# Fitting a nanobody to the TRAM domain of RimO

The site on the TRAM domain of RimO, the ribosomal protein uS12 methylthiotransferase of Desulfosudis oleivorans, posed a mixed chemical problem. Its strands exposed hydrophobic side chains close to acidic ones, so a binder had to cover nonpolar surface while accommodating carboxylates that are costly to remove from water. Every structure and every effect on binding described here was computed rather than measured.

Target sequence: AKRVGSREPVLVEEKAEDGLFFGRAWFQAPEVDGDVCFSGAGDYAPGDRVSVRITGASAYDLTGEAQ

Starting nanobody: EVKLVESGGGLVQPGGSLRLSCAASGRGFSIILNGWYRQTPGKQRDLVAGIDGPGSTKYGDSVKGRFTISRDNTKNTVYLQMNSLKPEDTAVYYCAAVVRLFDIGRLELYWGQGTQVTVSS

Folding the sequences together gives this model.
């Protein structure tokens, strides 16, 4: 909620499909918070850090677009 | 377990319309993002349309203004209304969902079986 509209650094954890990635923002605790699902044209790999504009939120997870 | 089932594909003349449906079933998950992709032989799947939890939508450039994605949360069903169809829209259309699986606590991407759309006179 308070993160929607912000740009956050996201650590890429997985490429789910071309243009679709899962990762984690710095403020997401592994045991209690979820993940970030984001889209982007870049060829990101696990371990990359990507700036993501947060566009939506669910109960546990965020959605966004790579910048 | 998540299962996605597409329906609504078929043969249609140029200029016609089709409505694809994708129903999600199973237990122990919540849907974060729905999408429709399409694929022609020998090419990668291309994003056609996507809709996230709050309802924000995104469309591929070649379908903007002609296709509309929507969702009925009471039925766990996402739709793709395809109007003004062209021969270049001929493809297998796949429903996709990014879900959070409660048992393992992580996101997963699921795909339907695909439904053929053929636009030909």
């Amino acid at each position: 909620a308070k993160r929607v509209g912000s740009r956050e650094p996201v650590l890429v954890e997985e490429k789910a499909e071309d243009g679709l990635f899962f990762g984690r923002a710095w403020f997401q605790a592994p045991e209690v918070d979820g993940d970030v699902c984001f889209s982007g044209a870049g060829d990101y790999a696990p371990g990359d850090r990507v700036s993501v504009r947060i566009t939506g939120a669910s109960a546990y997870d965020l959605t966004g677009e790579a910048q | 377990e998540v299962k996605l089932v597409e329906s609504g594909g078929g043969l249609v003349q140029p200029g016609g319309s089709l409505r694809l449906s994708c129903a999600a079933s199973g237990r122990g998950f919540s849907i974060i993002l729905n999408g429709w992709y399409r694929q022609t032989p020998g090419k990668q799947r291309d994003l056609v349309a996507g809709i996230d939890g709050p309802g924000s939508t995104k469309y591929g450039d070649s379908v903007k203004g002609r296709f509309t994605i929507s969702r009925d949360n009471t039925k766990n069903t996402v739709y793709l209304q395809m109007n003004s169809l062209k021969p270049e829209d001929t493809a297998v259309y796949y429903c996709a969902a990014v879900v959070r699986l409660f048992d393992i606590g992580r996101l997963e991407l699921y795909w339907g079986q695909g439904t053929q759309v053929t636009v030909s006179s």

Residues were numbered sequentially along each chain, not by an antibody scheme. At the start, the binder's third complementarity-determining region (CDR3) laid Val98, Leu107 and Leu109 over a patch formed by target Ala16, Leu20, Phe22 and Cys37, while its Arg100 paired with target Asp35 and Asp61. Binder Ile32, Lys58 and Trp111 met target Asp61, Ser39 and Glu17, respectively. Each variant was built on the running best, initially this design.

## 1. Leu107→Tyr

In CDR3, Leu107 rested against target Phe22 and Asp35. The Leu107→Tyr variant, set against the running best, was predicted to be a far weaker binder. No reliable bound arrangement emerged, so the contacts offered no explanation, though the larger, more rigid side chain may have fitted poorly.

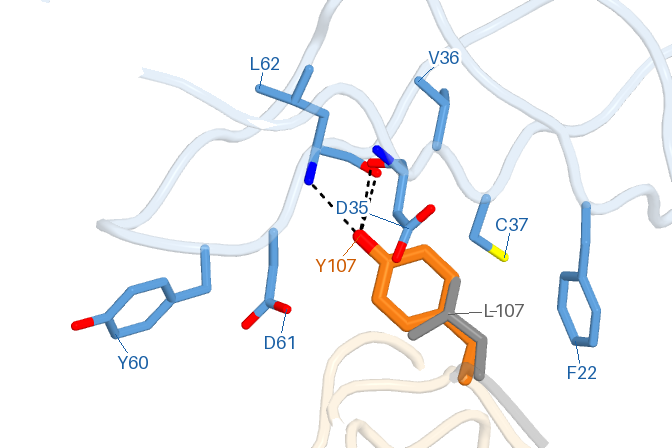
Leu107→Tyr, with the old side chain in gray, the new one in orange and target residues, including Phe22 and Asp35, in blue. Here and below, any dashes link polar atoms that lie close in one sampled model; only those that persist from model to model count as bonds in the text.

## 2. Lys58→Phe

Lys58 of CDR2 formed a hydrogen bond with target Ser39. Predicted binding under Lys58→Phe was improved, and this variant became the running best.

The ring packed against Ser39. Elsewhere, binder framework residue Tyr37 gained contact with target Glu17 and Asp18, including a hydrogen bond to the Asp18 backbone, while binder Leu109 left target Leu20. An exposed hydrogen bond is often worth little because water competes for it, so ring packing and a resettled interface plausibly outweighed its loss.

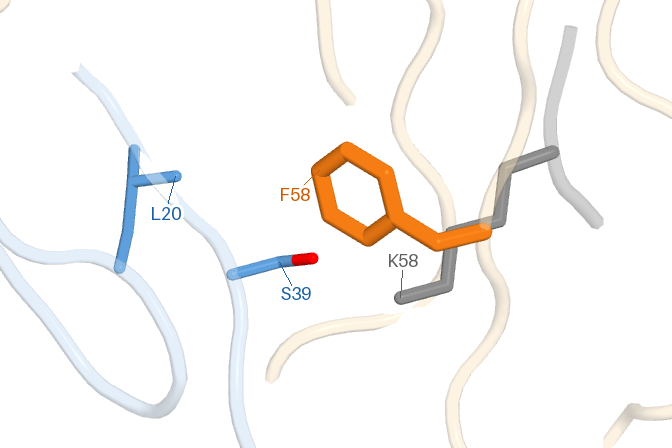
Lys58→Phe beside target Leu20 and Ser39.

## 3. Leu107→Tyr with Phe58 present

Binder Leu107 still touched target Phe22 and Asp35 when tyrosine was tried again. The mutation was expected to lower affinity sharply.

Tyrosine kept both contacts, added target Val36, Cys37 and Asp61, and hydrogen-bonded to Asp61 and the Asp35 backbone. These gains did not explain the result, and showed that a richer set of contacts need not mean a better design.

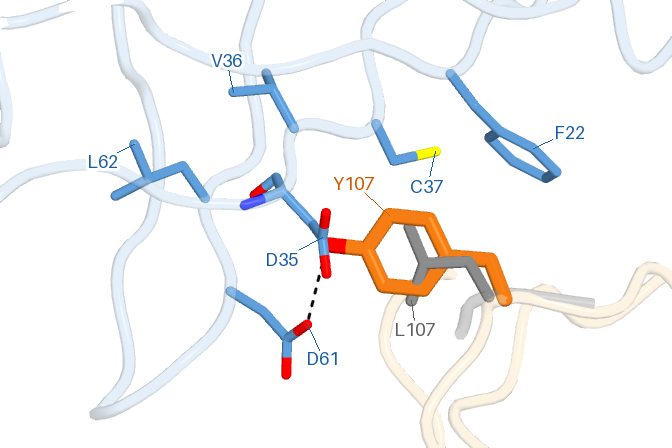
Leu107→Tyr among target Phe22, Asp35, Val36, Cys37 and Asp61.

## 4. Phe58→Ile

Isoleucine replaced the CDR2 ring that lay against target Ser39. In the prediction, Phe58→Ile appeared to impair binding severely. The binder could not be placed with confidence. Hydrophobicity alone was probably insufficient here, since a short, branched side chain cannot reproduce a flat aromatic face.

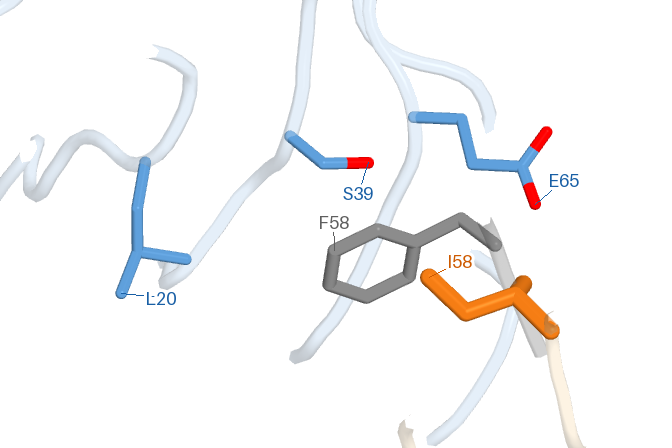
Phe58→Ile with target Leu20, Ser39 and Glu65.

## 5. Ile32→Arg

Ile32 in CDR1 leaned on target Asp61. The Ile32→Arg variant was set against the running best, and its computed binding was found to be far inferior. Its position on the target was uncertain, so no salt bridge could be established. A nearby acid was evidently not enough to make arginine suitable.

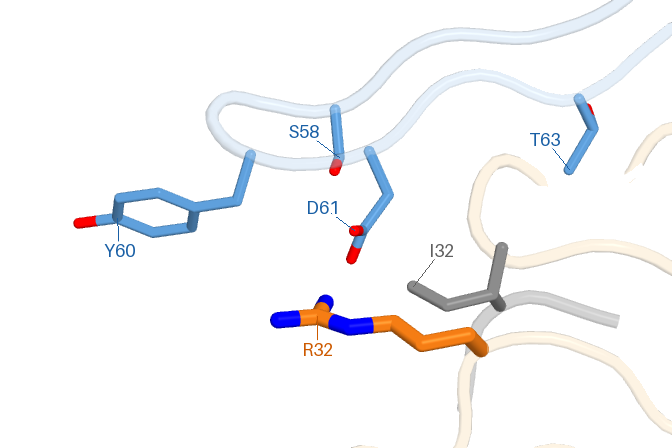
Ile32→Arg with target Ser58, Tyr60, Asp61 and Thr63.

## 6. Ile32→Met

The same binder isoleucine, next to target Asp61, was changed to methionine. Compared with the running best, this variant was modelled as a much weaker binder. It too lacked a dependable pose. Methionine and arginine are both long and flexible, which suggested that isoleucine's compact, branched shape mattered.

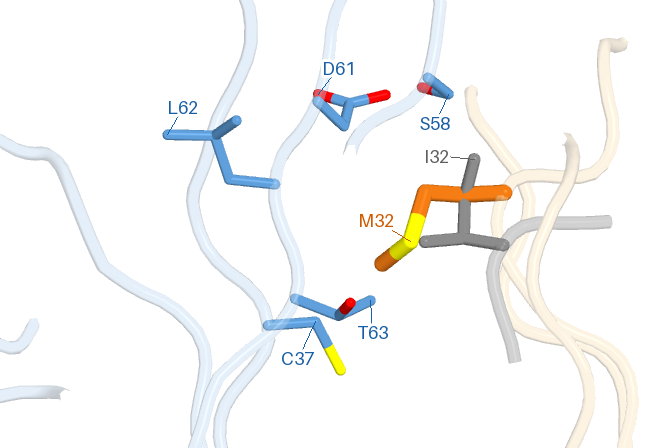
Ile32→Met with target Cys37, Asp61 and Thr63.

## 7. Ser56→Arg and Arg100→His

Ser56 in CDR2 touched target Thr55, and Arg100 in CDR3 formed salt bridges with target Asp35 and Asp61. Predicted binding under the two mutations was greatly impaired. With no trustworthy structure and two simultaneous changes, the loss could not be assigned to either.

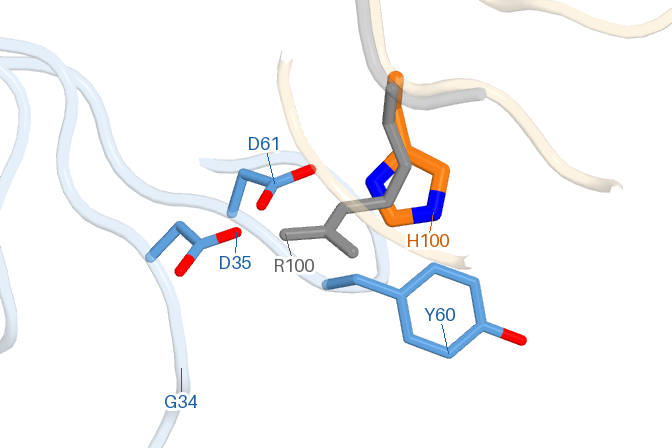
Arg100→His with target Asp35, Tyr60 and Asp61.

## 8. Phe58→Lys and Ile104→Thr

Binder Phe58 lay against target Ser39, whereas Ile104 in CDR3 had no lasting target contact. Together, these mutations were expected to lower affinity substantially.

The complex was too uncertain to interpret. Restoring lysine undid an earlier gain and probably accounted for part of the loss. Threonine may have added to it by altering the CDR3 loop.

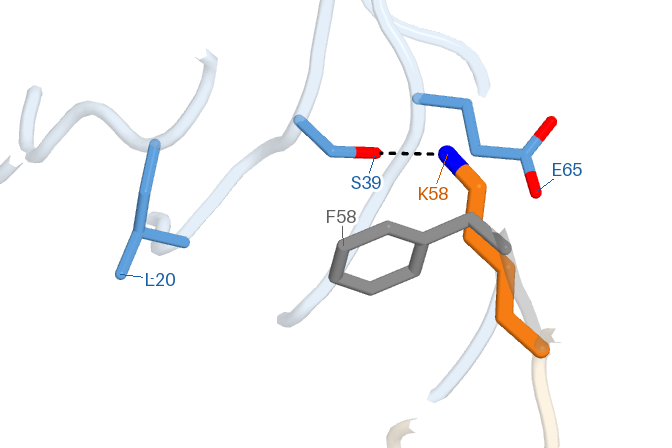
Phe58→Lys with target Leu20, Ser39 and Glu65.

## 9. Ser56→Gln

Binder Ser56, in contact with target Thr55, was exchanged for the longer glutamine. Ser56→Gln appeared to impair modelled binding heavily. No convincing pose was obtained, leaving the cause open, although the CDR2 loop as it then stood may have accommodated the extra length poorly.

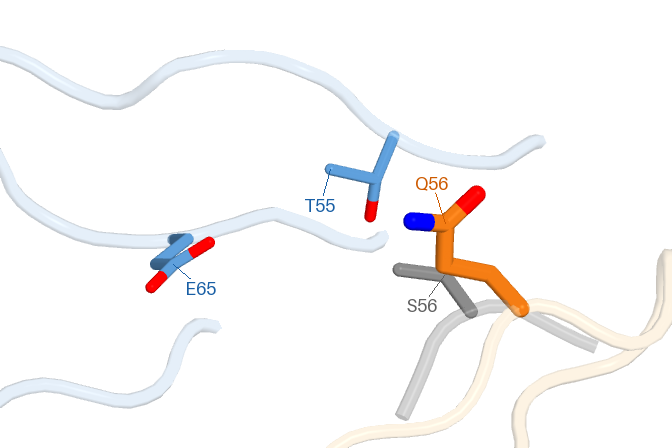
Ser56→Gln with target Thr55 and Glu65.

## 10. Pro54→Gly

Pro54 in CDR2 sat against target Gly56. When the Pro54→Gly variant was set against the running best, its predicted binding was superior, and Gly54 was carried forward with Phe58.

Glycine made no persistent contact with the target, so direct packing did not explain the gain. Proline restricts the backbone whereas glycine frees it, and the loop may have relaxed into a more suitable shape.

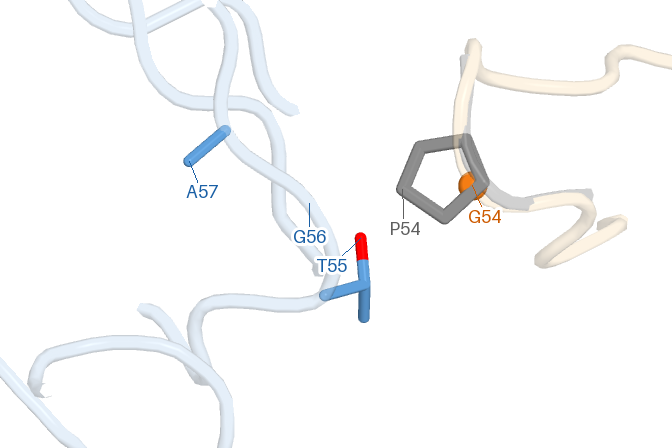
Pro54→Gly beside target Thr55, Gly56 and Ala57.

## 11. Val98→Arg

Val98 in CDR3 nestled against target Phe22 and Cys37. The Val98→Arg variant was predicted to be a far weaker binder than the running best. Its docking was unresolved, but a long, charged side chain was probably ill suited to a nonpolar spot occupied by a small one.

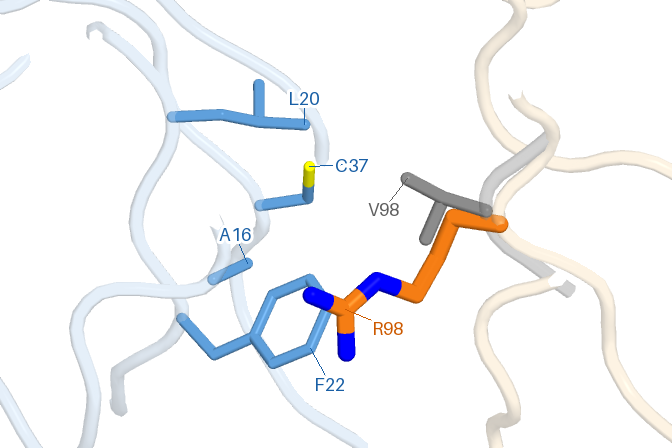
Val98→Arg, laid onto the earlier design's pose, with target Ala16, Leu20, Phe22 and Cys37.

## 12. Leu33→Tyr and Ser56→Asn

Leu33 in CDR1 touched target Leu20, and Ser56 in CDR2 touched target Thr55. Computed binding under this pair was strongly impaired.

Both new residues kept those partners, and asparagine added a hydrogen bond to the Thr55 backbone. However, binder framework residues Tyr37 and Leu47 lost their hydrogen bonds to target Asp18, and Tyr37 also stopped packing against it. That disruption may have outweighed the local gain, though neither mutation was tested alone.

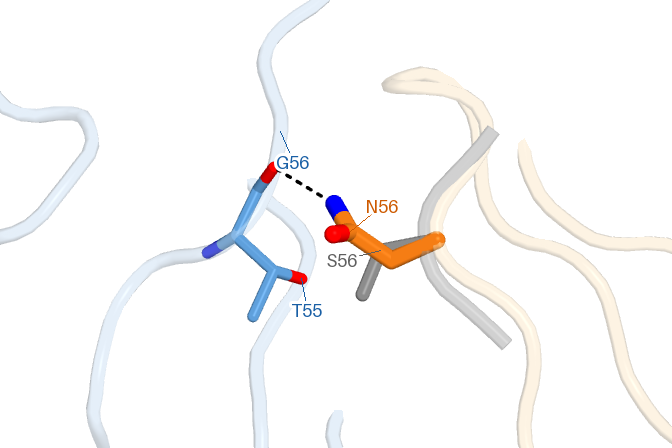
Ser56→Asn beside target Thr55 and Gly56.

## 13. Gly53→Ile and Arg100→Gly

Gly53 in CDR2 had no stable target contact, while Arg100 in CDR3 held its salt bridges to target Asp35 and Asp61. The combined mutations were expected to raise affinity, and both joined the running best.

Ile53 packed along target Gly56, Ala57 and Ser58. Binder Gly100 only grazed target Asp61, and binder Leu107 gained contact with target Cys37. The new packing may have repaid the loss of the salt bridges, which often contribute little when exposed to water. Neither mutation could be credited separately.

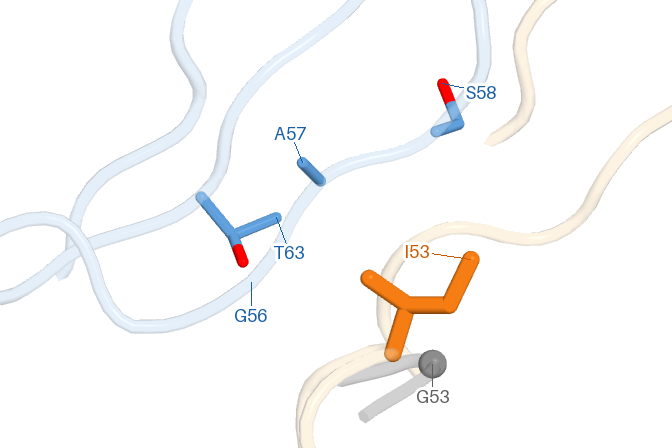
Gly53→Ile with target Gly56, Ala57, Ser58 and Thr63.

## 14. Ser56→Asp and Leu107→Asp

Binder Ser56 touched target Thr55. Binder Leu107 by now contacted target Phe22, Asp35, Cys37 and Asp61, with its backbone hydrogen-bonded to Asp35. The two aspartates appeared to impair predicted binding severely.

Asp56 stayed on Thr55 but lay near target Glu65. Asp107 retained packing only on Phe22 and Asp35, with its charge close to Asp35 and Asp61. Repulsion between like charges at either position, or both, was a likely cause.

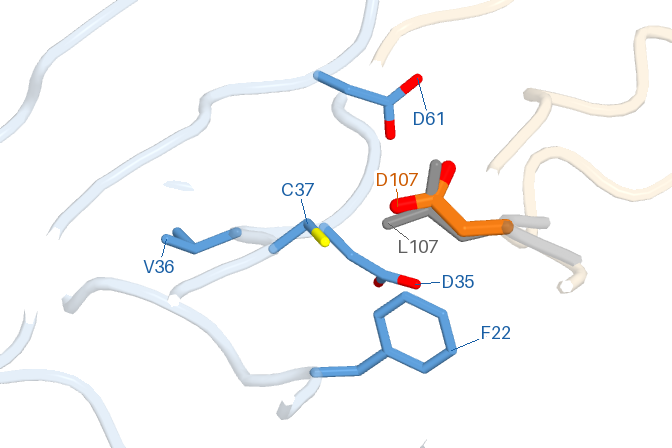
Leu107→Asp among target Phe22, Asp35, Cys37 and Asp61.

## 15. Leu109→Tyr

Leu109 in CDR3 rested on target Ala16. The Leu109→Tyr variant was compared with the running best, and its modelled binding proved far inferior.

Tyrosine kept the Ala16 contact, hydrogen-bonded to that residue's backbone and reached target Phe22. Those contacts did not account for the loss, though fitting a bulky ring here may have strained CDR3.

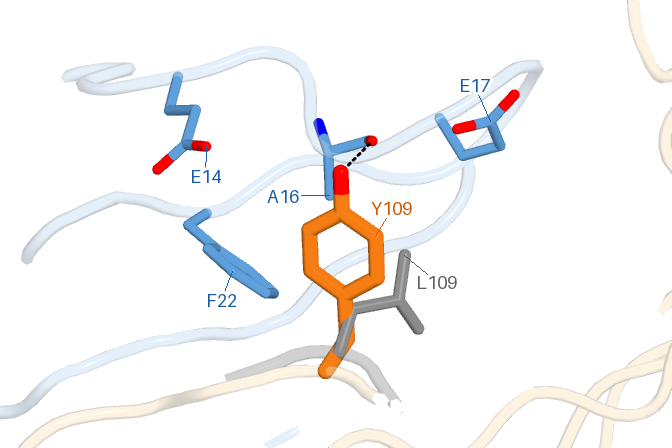
Leu109→Tyr with target Glu14, Ala16, Glu17 and Phe22.

## 16. Phe58→Ser

Serine replaced binder Phe58, which packed against target Ser39. Set against the running best, the variant was computed to be a much weaker binder. Serine made no sustained target contact, and binder Leu47 no longer packed against target Asp18. The ring therefore seemed to support the framework's fit as well as its own contact.

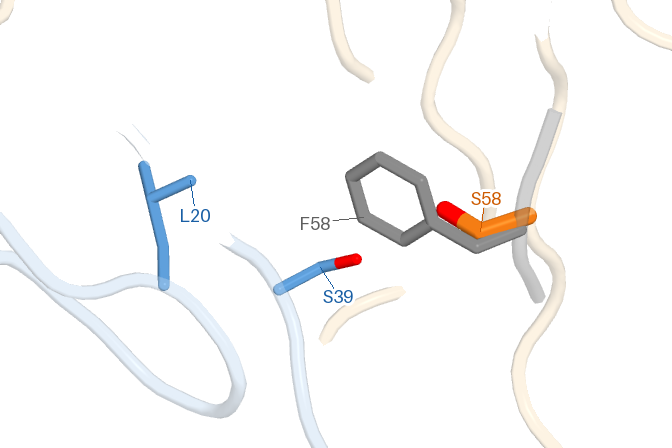
Phe58→Ser with target Leu20 and Ser39.

## 17. Val98→Arg and Leu109→Met

In CDR3, Val98 touched target Phe22 and Cys37, and Leu109 touched target Ala16. Predicted binding under these mutations was greatly impaired, and no credible pose was found. Arginine alone had done similar harm in variant 11, making it the likelier cause and leaving methionine's effect unknown.

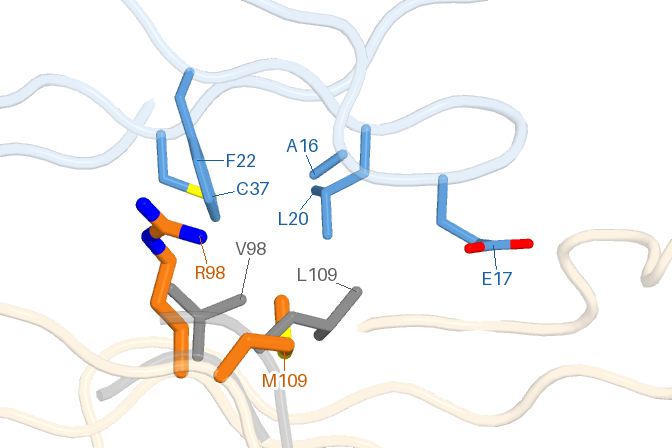
Val98→Arg and Leu109→Met, laid onto the earlier design's pose, with target Ala16, Phe22 and Cys37.

## 18. Ser56→Gln with Ile53, Gly54 and Gly100 present

Binder Ser56 still lay against target Thr55 when glutamine was tried again. The mutation was expected to leave affinity about intact, and the running best kept its serine.

Glutamine preserved the Thr55 contact. The contrast with variant 9 suggested that the intervening mutations, perhaps those nearby in CDR2, had changed what this position tolerated.

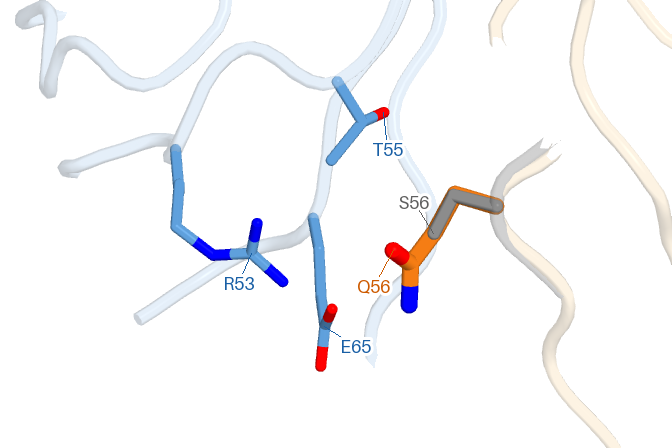
Ser56→Gln with target Arg53, Thr55 and Glu65.

## The resulting design and what the target wanted

The overall best was variant 13, which carried Gly53→Ile, Pro54→Gly, Lys58→Phe and Arg100→Gly. It had a confidently modelled interface and was predicted to bind far better than the start.

Final sequence: EVKLVESGGGLVQPGGSLRLSCAASGRGFSIILNGWYRQTPGKQRDLVAGIDIGGSTFYGDSVKGRFTISRDNTKNTVYLQMNSLKPEDTAVYYCAAVVGLFDIGRLELYWGQGTQVTVSS

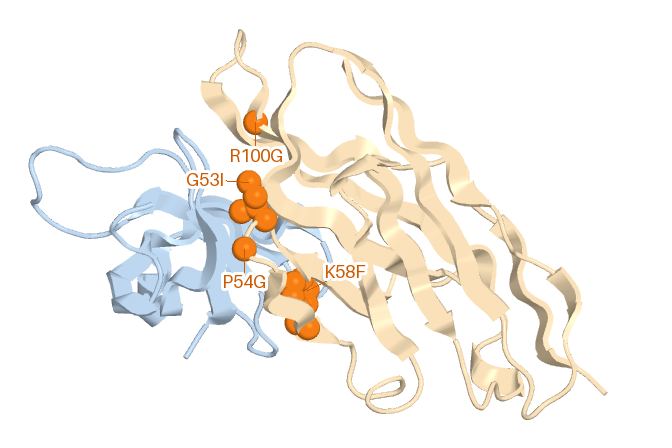
The final complex, with the target in pale blue, the binder in pale orange and side chains that differ from the start as orange spheres.

The predictions favored aliphatic side chains at binder Val98, Leu107 and Leu109, covering target Ala16, Phe22 and Cys37, and the branched Ile32 against target Asp61 and Thr63. In CDR2 they favored an aromatic ring at 58 against target Ser39, a flexible glycine at 54, and isoleucine at 53 when accompanied by glycine at 100 in CDR3. Serine suited binder position 56, with glutamine tolerated only in the later background.

Around these positions, binder Leu33 covered target Leu20, and binder Asp52 hydrogen-bonded to target Thr55 and Thr63. Framework Tyr37, Leu47 and Trp111 held the target's Glu17 and Asp18 edge, despite the like charge of binder Asp46 near Asp18.

The predictions argued against tyrosine at binder positions 107 and 109, arginine at 98, long side chains at 32, loss of the ring at 58, and paired aspartates at 56 and 107. For all the site's acidity, they favored closely fitted nonpolar packing over added positive charge.